# Shaping a minibinder for an IS200/IS605 family transposase

The surface this binder covers is a stretch of β-sheet with an exposed edge strand, flanked by a helix on one side and by loops carrying charged residues on the other. It belongs to an IS200/IS605 family transposase from Pseudomonadota.

Target sequence: MKLQSGSHSVFNLKVHLVFVVAYRRKAISARILSDLHHWFSEACLYSGVELIEFSGESDHVHLLVGMKPSVRLSDLVRTLKSYSSSKIRLNHWVEIRKKLWGTRFWSRSYCAISVGDGATTEIIKRYIQQQDKPR

Starting binder, 70 residues: MVEKIKKALEKGDPKSLIKVAIEVLKALAKKDEDYVIILNVKELGKGNSKKAKKTRKKLEKAMLKILEEQ

A model of the two together, with the target as the first chain:
């Protein structure tokens, strides 16, 4: 039996990502959250991944992404964080500078939770939809 | 925090496990630590099977070790 390379057995992995604002500062307003939704959608499209669900609170965000196993998770996370933080800095600097002392927007730590089946996917989607959004 | 982690891991349902992982991440973020928490919900198992309980015990030990290093 030969090991199949997997080119014909492509899996779309679903991964729940959580990013927290540096030092858990409450920097995400309703407008910033709305803009983040847009910017994460753009970054996901550029990276060849699907943004399935997005929401957040004043100090963190949740993304559910669909990606192929060939996508390196650490590269995706770096892209998502760097693009969104650049865009926040460009568009919301005055508000953010007061809250973040000129440091990075996102904490270096992140959480990635892989999702193995459809029932668990629906549980995670509902969890994300139920986040207490900032005003 | 320790007792919340133990309780959630005893329950073993996906929602409780996700909540615990996020609480650990929030604690790490307050000090700008550079840990990455990676969970595979399928490998955590379901219910009270021996394999599921063993997997969740490994996760408990790893999470508590990370928090103690704070």
């Amino acid at each position: 039996m030969k090991l199949q390379s997997g080119s014909h057995s492509v899996f779309n992995l679903k991964v729940h990502l959580v990013f927290v604002v540096a030092y858990r500062r409450k920097a995400i307003s309703a407008r910033i959250l709305s803009d983040l939704h847009h910017w994460f959608s753009e970054a996901c499209l550029y990276s060849g991944v699907e943004l399935i669900e997005f929401s957040g609170e004043s100090d963190h965000v949740h993304l559910l992404v669909g990606m192929k196993p060939s996508v390196r998770l650490s590269d995706l996370v770096r892209t998502l964080k760097s693009y969104s933080s650049s865009k926040i800095r460009l568009n919301h600097w005055v508000e953010i500078r007061k809250k973040l002392w000129g440091t990075r927007f996102w904490s270096r730590s992140y959480c990635a939770i892989s999702v193995g089946d459809g029932a668990t996917t629906e549980i995670i989607k509902r969890y994300i939809q139920q986040q207490d959004k900032p005003r | 925090m320790v007792e919340k982690i133990k309780k959630a891991l005893e329950k073993g349902d996906p929602k409780s496990l996700i909540k615990v992982a996020i609480e650990v991440l929030k604690a790490l973020a307050k000090k700008d630590e550079d840990y990455v928490i990676i969970l595979n919900v399928k490998e955590l198992g379901k219910g009270n099977s021996k394999k599921a309980k063993k997997t969740r015990k490994k996760l408990e030990k790893a999470m508590l070790k990370i928090l103690e290093e704070q």

The binder lays its second helix across the sheet and pairs its own strand with the target's edge strand, around target Tyr110 to Ser114. Each round makes substitutions in the binder and compares the result with the template, the best design so far. All structures and effects on binding here come from a structure prediction model, so they are presumably reasonable guesses, but none is a measurement.

## Round 1: Ile22→Phe, Ala29→Ile, Asn40→Tyr

With Ile22→Phe, Ala29→Ile and Asn40→Tyr, the design is inferior by the score. It has no reliable placement on the target, so only the old contacts can guide us. Binder Ile22 rests on target Val18, His62 and Tyr127, while binder Ala29 sits against target Val20 and makes a backbone hydrogen bond to Tyr23. Larger side chains could crowd either spot. Binder Asn40 only grazes the target, and the starting design remains the template.

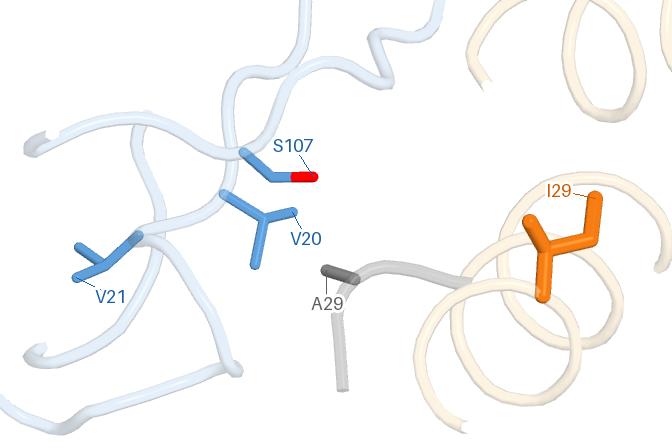
Ala29→Ile near target Val20, Val21 and Ser107, overlaid on the earlier pose, with the old side chain gray, the new one orange and target residues blue. Throughout, dashed lines are the polar contacts of just the one model drawn; the text counts only contacts that most of the models share.

## Round 2: Ala29→Tyr, Glu33→Ser, Asn40→Phe

Combining Ala29→Tyr, Glu33→Ser and Asn40→Phe gives an inferior score, and the template stays. Again the model cannot settle on a complex. Binder Glu33 hydrogen-bonds to target Ser109 through its backbone, which serine could in principle also do. The aromatic rings at binder positions 29 and 40 look more suspect, though neither is tested separately.

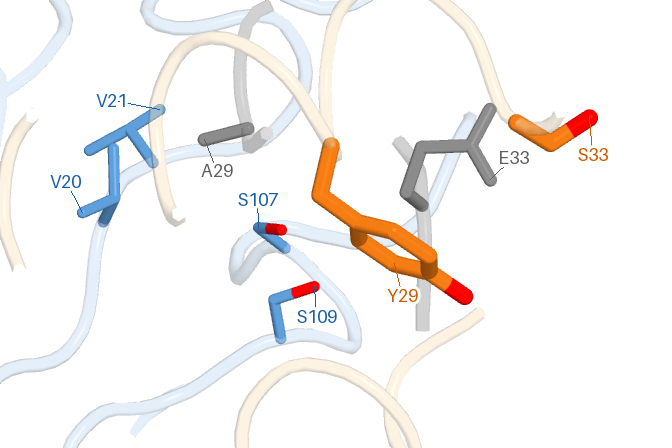
Ala29→Tyr and Glu33→Ser, overlaid on the earlier pose, with target Val20, Val21, Ser107 and Ser109.

## Round 3: Ile38→Phe, Val41→Pro

The pair Ile38→Phe and Val41→Pro is superior by the score and makes the new template. On the binder's strand, Ile38 hardly reaches target Ala112, whereas phenylalanine lies against both Ala112 and Leu73. At the start of the third helix, binder Val41 gives up a backbone hydrogen bond to target Ser114 and contact with Thr120, and proline settles on target Ile113.

The second helix loses contacts with target Val18, Ile124 and Tyr127, but binder Lys26 gains a salt bridge to target Asp59. Better hydrophobic cover along the edge strand may outweigh the losses, although the credit cannot be split between the substitutions.

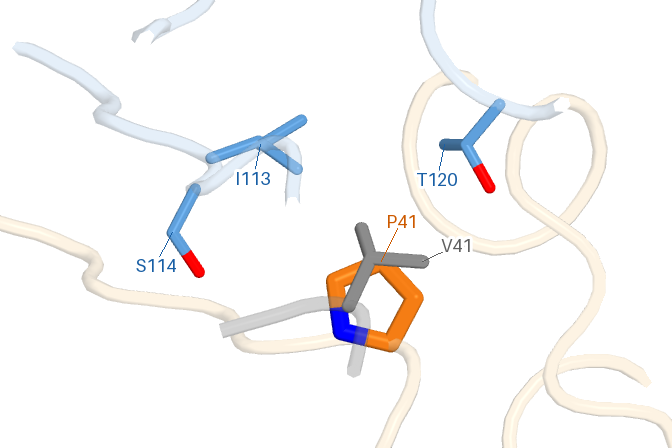
Val41→Pro with target Ile113, Ser114 and Thr120.

## Round 4: Lys26→Leu, Asp34→Glu

Lys26→Leu with Asp34→Glu leaves the score about level, so the template is unchanged. Leucine gives up the salt bridge to target Asp59, but it removes a positive charge beside target Arg24 and adds packing on Val20 and His60. These effects may roughly cancel, as may small gains and losses elsewhere. Binder residue 34 leans on target Arg108 with either acid.

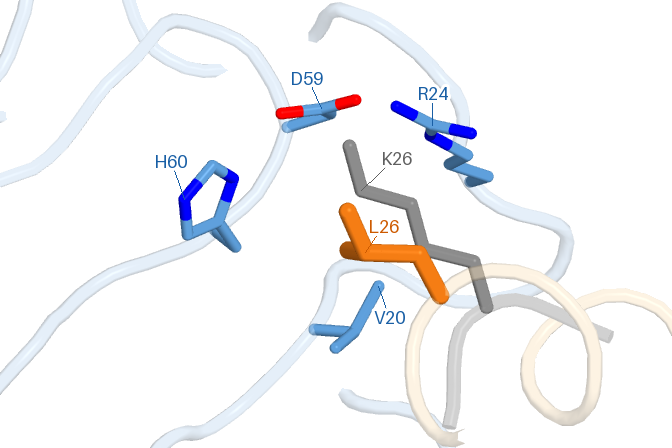
Lys26→Leu with target Val20, Arg24, Asp59 and His60.

## Round 5: Lys26→Arg

On its own, Lys26→Arg is superior by the score, and it is carried forward. The partners stay the same: both side chains form a salt bridge with target Asp59 and lie against the like-charged Arg24. Arginine's flat guanidinium group can pair well with a carboxylate and stack on another arginine. That could be the advantage, but the contacts alone do not show it.

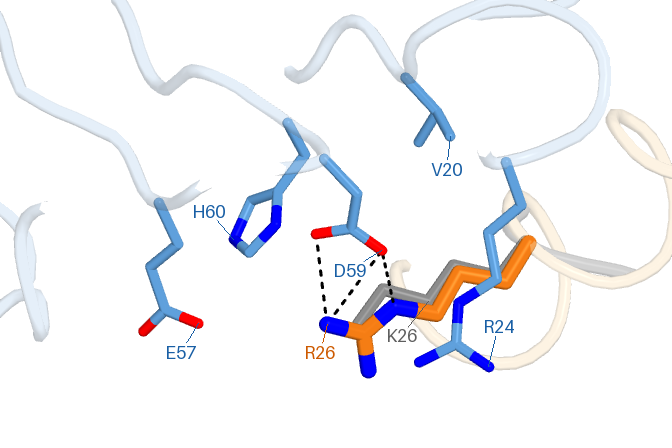
Lys26→Arg with target Val20, Arg24, Glu57, Asp59 and His60.

## Round 6: Leu25→Gly, Arg26→Glu, Ala29→Val

Leu25→Gly, Arg26→Glu and Ala29→Val produce a far inferior score and are dropped. No dependable pose emerges, and each substitution offers a possible reason. Binder Leu25 fills a patch formed by target Val18, Val20, Ser109, Tyr110 and Cys111, which glycine would leave empty while also weakening the helix. Glutamate would face the like charge of target Asp59, and valine adds bulk beside target Val20.

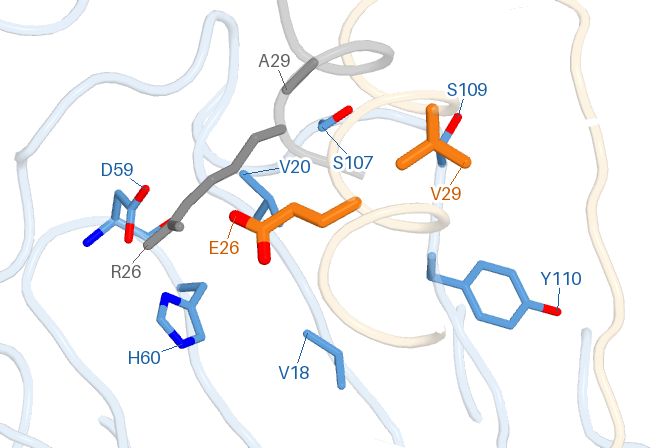
Ala29→Val and Arg26→Glu, overlaid on the earlier pose, with target residues including Val20, Asp59 and His60.

## Round 7: Leu25→Trp, Glu33→Gln

The design carrying Leu25→Trp and Glu33→Gln is far inferior by the score, so the template holds. Its position on the target is uncertain. Glutamine should be able to keep the backbone hydrogen bonds between binder residue 33 and target Ser109. Tryptophan is the likelier problem, since its rigid double ring may not fit where leucine does.

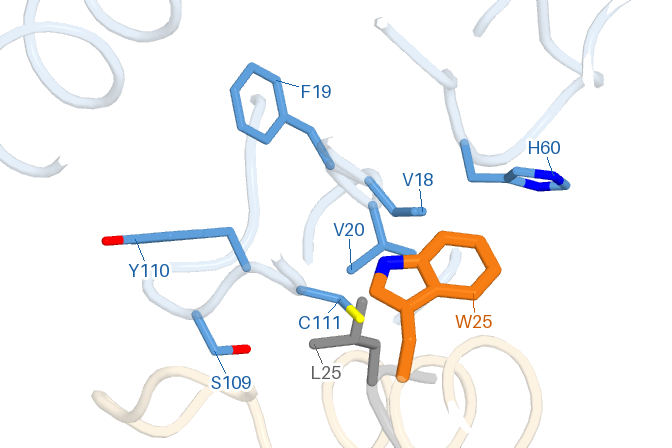
Leu25→Trp with target residues including Val18, Val20, Tyr110 and Cys111.

## Round 8: Ala29→Met, Asp32→Glu

After Ala29→Met and Asp32→Glu, the score is far inferior, and neither is kept. The model finds no convincing complex. In the template, binder Asp32 lies on target Tyr23 and forms a salt bridge with Arg104, and glutamate's extra carbon could misplace that charge. Even flexible methionine may also be too large for position 29, where the two backbones approach closely.

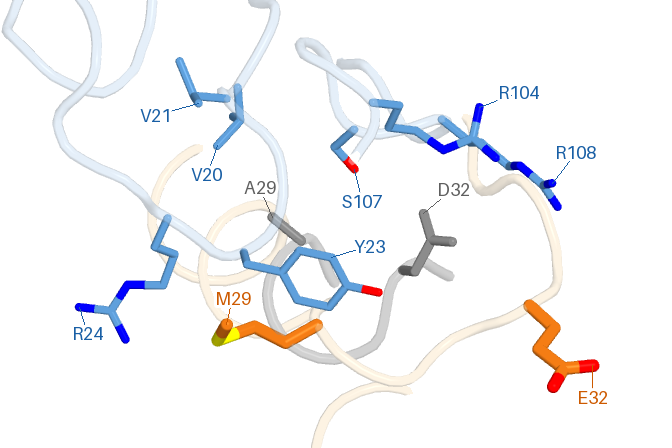
Ala29→Met and Asp32→Glu with target residues including Val20, Tyr23, Arg104 and Arg108.

## Round 9: Ile5→Leu, Tyr35→Lys, Asn40→Asp

Together, Ile5→Leu, Tyr35→Lys and Asn40→Asp are superior by the score, and all three enter the template. The contacts do not explain why. Binder residue 5, in the first helix, has no lasting contact with the target. Residue 35 keeps its backbone hydrogen bonds to target Ser109 and Tyr110, and residue 40 bonds to target Ser114 both before and after. Binder Leu39 even loses one of its hydrogen bonds to that serine.

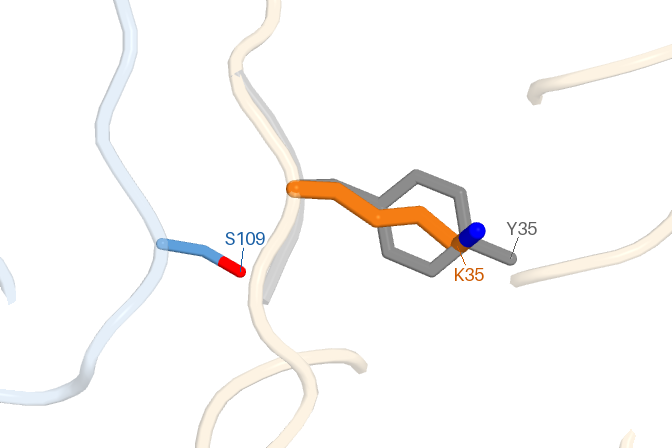
Tyr35→Lys with target Ser109.

## Round 10: Ala29→Tyr, Lys35→Tyr

Ala29→Tyr plus Lys35→Tyr proves far inferior by the score, with no trustworthy pose, and is discarded. Earlier templates dock with tyrosine at binder position 35, so that reversal is unlikely to be the main cause. Suspicion falls on binder Tyr29, whose ring probably cannot fit beside target Val20 while the backbone bonds to Tyr23.

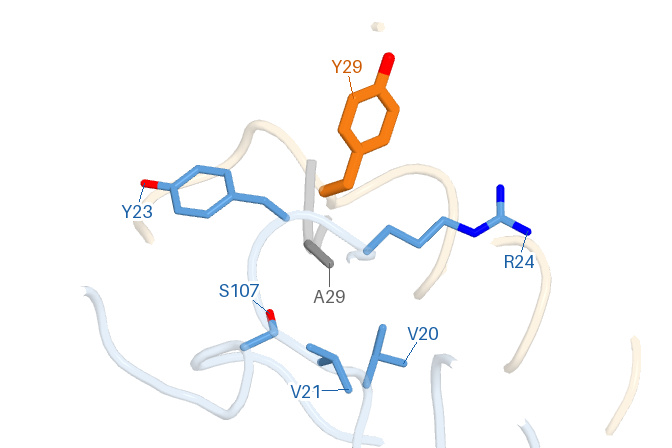
Ala29→Tyr with target Val20, Val21, Tyr23, Arg24 and Ser107.

## Round 11: Lys15→Glu, Glu60→Leu, Glu69→Ala

The score for Lys15→Glu, Glu60→Leu and Glu69→Ala is far inferior, and the template stands. Binder residue 15 still touches target Tyr127, and the other two, in the fourth helix, stay clear of the interface. Elsewhere, the binder loses contacts with target Thr120, Cys111 and Ser114, while gaining packing on Tyr127 and a salt bridge to Glu57. This suggests a shifted fit, but hardly explains so large a drop.

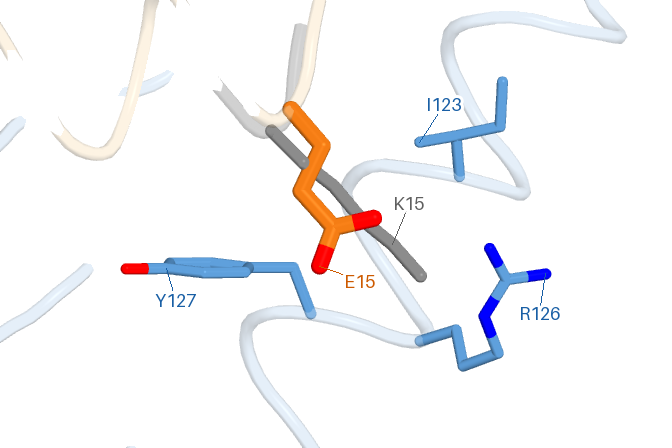
Lys15→Glu with target Ile123, Arg126 and Tyr127.

## Round 12: Arg26→Lys, Lys30→Glu, Leu39→Ile

Arg26→Lys, Lys30→Glu and Leu39→Ile come out inferior by the score and are not retained. Binder Glu30 turns a like-charge encounter with target Arg24 into a salt bridge, which looks attractive. Binder Ile39 preserves the strand pairing and the packing on target Ile113. However, binder Ala21 loses touch with target Cys111, and returning to Lys26 undoes round 5, which may mask any benefit from the new bridge.

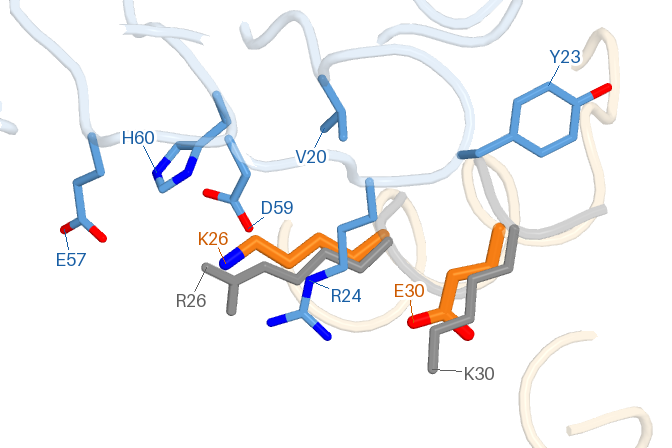
Arg26→Lys and Lys30→Glu with target residues including Arg24, Glu57, Asp59 and His60.

## Round 13: Arg26→Tyr, Asp32→Tyr, Leu39→Met

With Arg26→Tyr, Asp32→Tyr and Leu39→Met, the binder is far inferior by the score, leaving the template in place. It cannot be docked with confidence. The tyrosines remove the charges that pair with target Asp59 and Arg104, and methionine replaces the leucine on target Ile113. Round 4 tolerates losing the Asp59 bridge, so ring bulk or the other substitutions probably contribute.

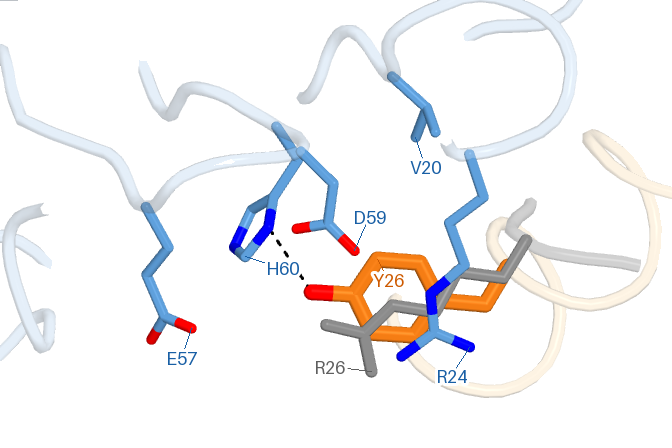
Arg26→Tyr with target Val20, Arg24, Glu57, Asp59 and His60.

## Round 14: Lys19→Leu, Lys42→Met

Lys19→Leu and Lys42→Met yield an inferior score, so both lysines stay. Binder Leu19 packs on target Tyr127, which lysine only brushes. Binder residue 42 remains at the fringe near target Asp117, but methionine has no charge to complement it. That loss, or the cost of exposing hydrophobic side chains, may outweigh the added packing.

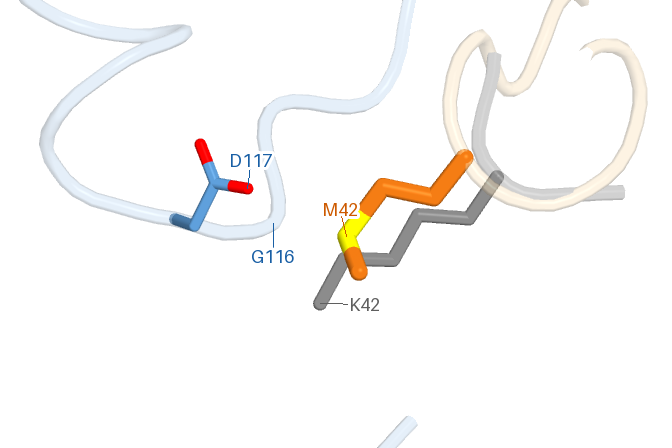
Lys42→Met with target Gly116 and Asp117.

## Round 15: Lys4→Ile, Lys7→Glu, Gly47→Lys

The variant with Lys4→Ile, Lys7→Glu and Gly47→Lys is superior by the score and becomes the template. None of these positions, two in the first helix and one in a loop, touches the target consistently before or after. The one gain is binder Ile22 reaching target His60. An indirect effect through the binder's own fold is plausible but unproven.

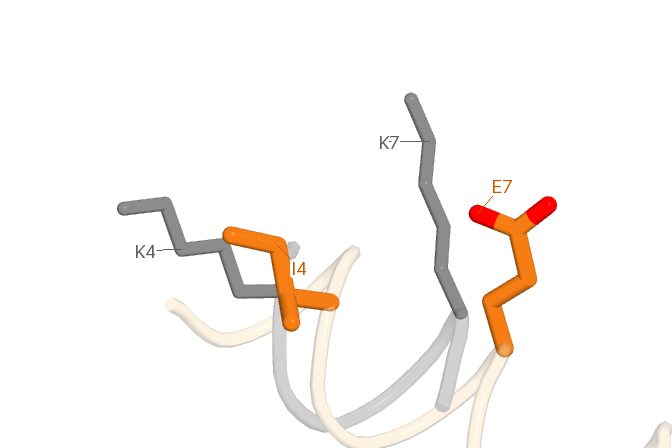
Lys4→Ile and Lys7→Glu, with no target residue close enough to draw.

## Round 16: Lys15→Glu, Leu25→Val, Ile37→Asp

Lys15→Glu, Leu25→Val and Ile37→Asp make the score far inferior and are set aside. No clear binding mode remains. Valine is shorter than binder Leu25 and less suited to a helix. Aspartate would put a charge where binder Ile37 covers target Cys111, in the middle of the strand pairing. Binder Lys15, which lies on target Ile123 and Tyr127, is replaced too, so the blame cannot be assigned.

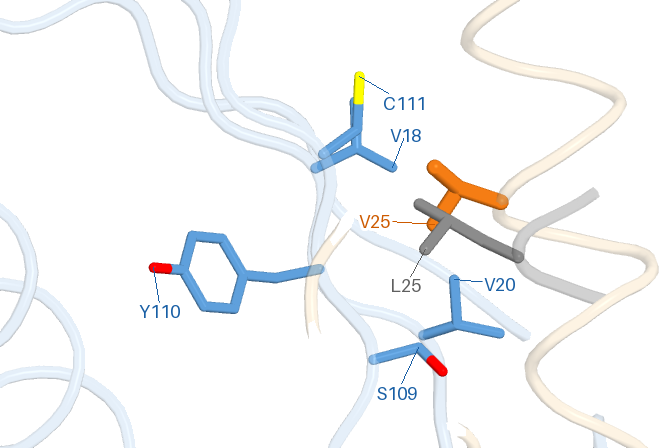
Leu25→Val with target Val18, Val20, Ser109, Tyr110 and Cys111.

## Round 17: Arg26→Ile, Lys30→Tyr, Asp34→Glu

Arg26→Ile, Lys30→Tyr and Asp34→Glu are far inferior by the score, and the template is kept. Both positive charges beside target Arg24 disappear, binder Tyr30 adds contact with target Tyr23, and Glu34 stays on target Arg108. But the Asp59 salt bridge goes, along with binder Ile22's contact with target His60 and one backbone bond to target Ser109. Unlike leucine in round 4, isoleucine gains no compensating packing, which may explain part of the difference.

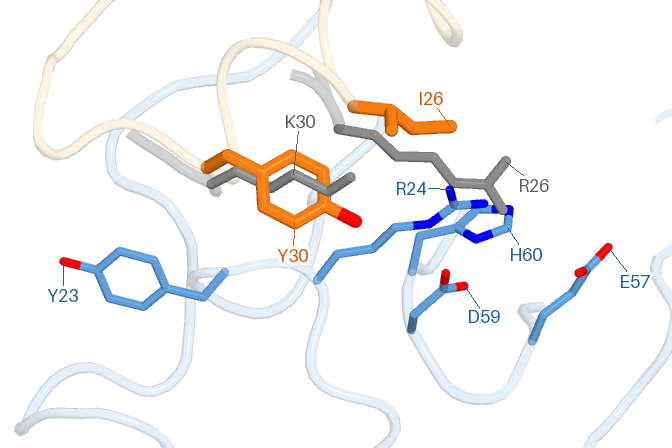
Arg26→Ile and Lys30→Tyr with target Tyr23, Arg24, Glu57, Asp59 and His60.

## What this target wants from a binder

The best design is the template from round 15, which also carries the substitutions from rounds 3, 5 and 9. It is far superior to the start by the score, and its interface is predicted with confidence.

Final binder: MVEILKEALEKGDPKSLIKVAIEVLRALAKKDEDKVIFLDPKELGKKNSKKAKKTRKKLEKAMLKILEEQ

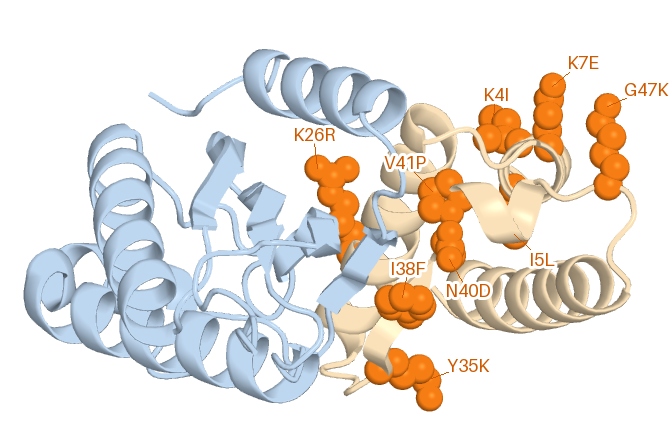
The whole final complex, with the target pale blue, the binder pale orange and side chains that differ from the start as orange spheres.

The predictions favor a binder that extends the target's sheet. Binder residues 33, 35, 37 and 39 make backbone hydrogen bonds along target Ser109 to Ser114, while hydrophobic Ile37, Phe38, Leu39 and Pro41 cover target Cys111, Ala112 and Ile113.

On the second helix, they favor medium-sized aliphatic side chains at positions 18, 22 and 25, and a small alanine at 29. Every variant that replaces Leu25 or Ala29 loses its pose, although each also carries other substitutions. Binder Pro14 and Lys15 cover the target's flanking helix.

Around the rim, the favored design matches charges: binder Arg26 with target Asp59, binder Asp32 with target Arg104 and Arg108, and binder Lys42 with target Asp117. Only the preference for arginine over lysine at 26 is shown in isolation.

The predictions argue for avoiding bulk at 29, resizing Leu25, replacing Asp32 or burying a charge at 37. An added salt bridge or hydrophobic contact at the rim does not guarantee better predicted binding, while substitutions away from the interface can still improve it.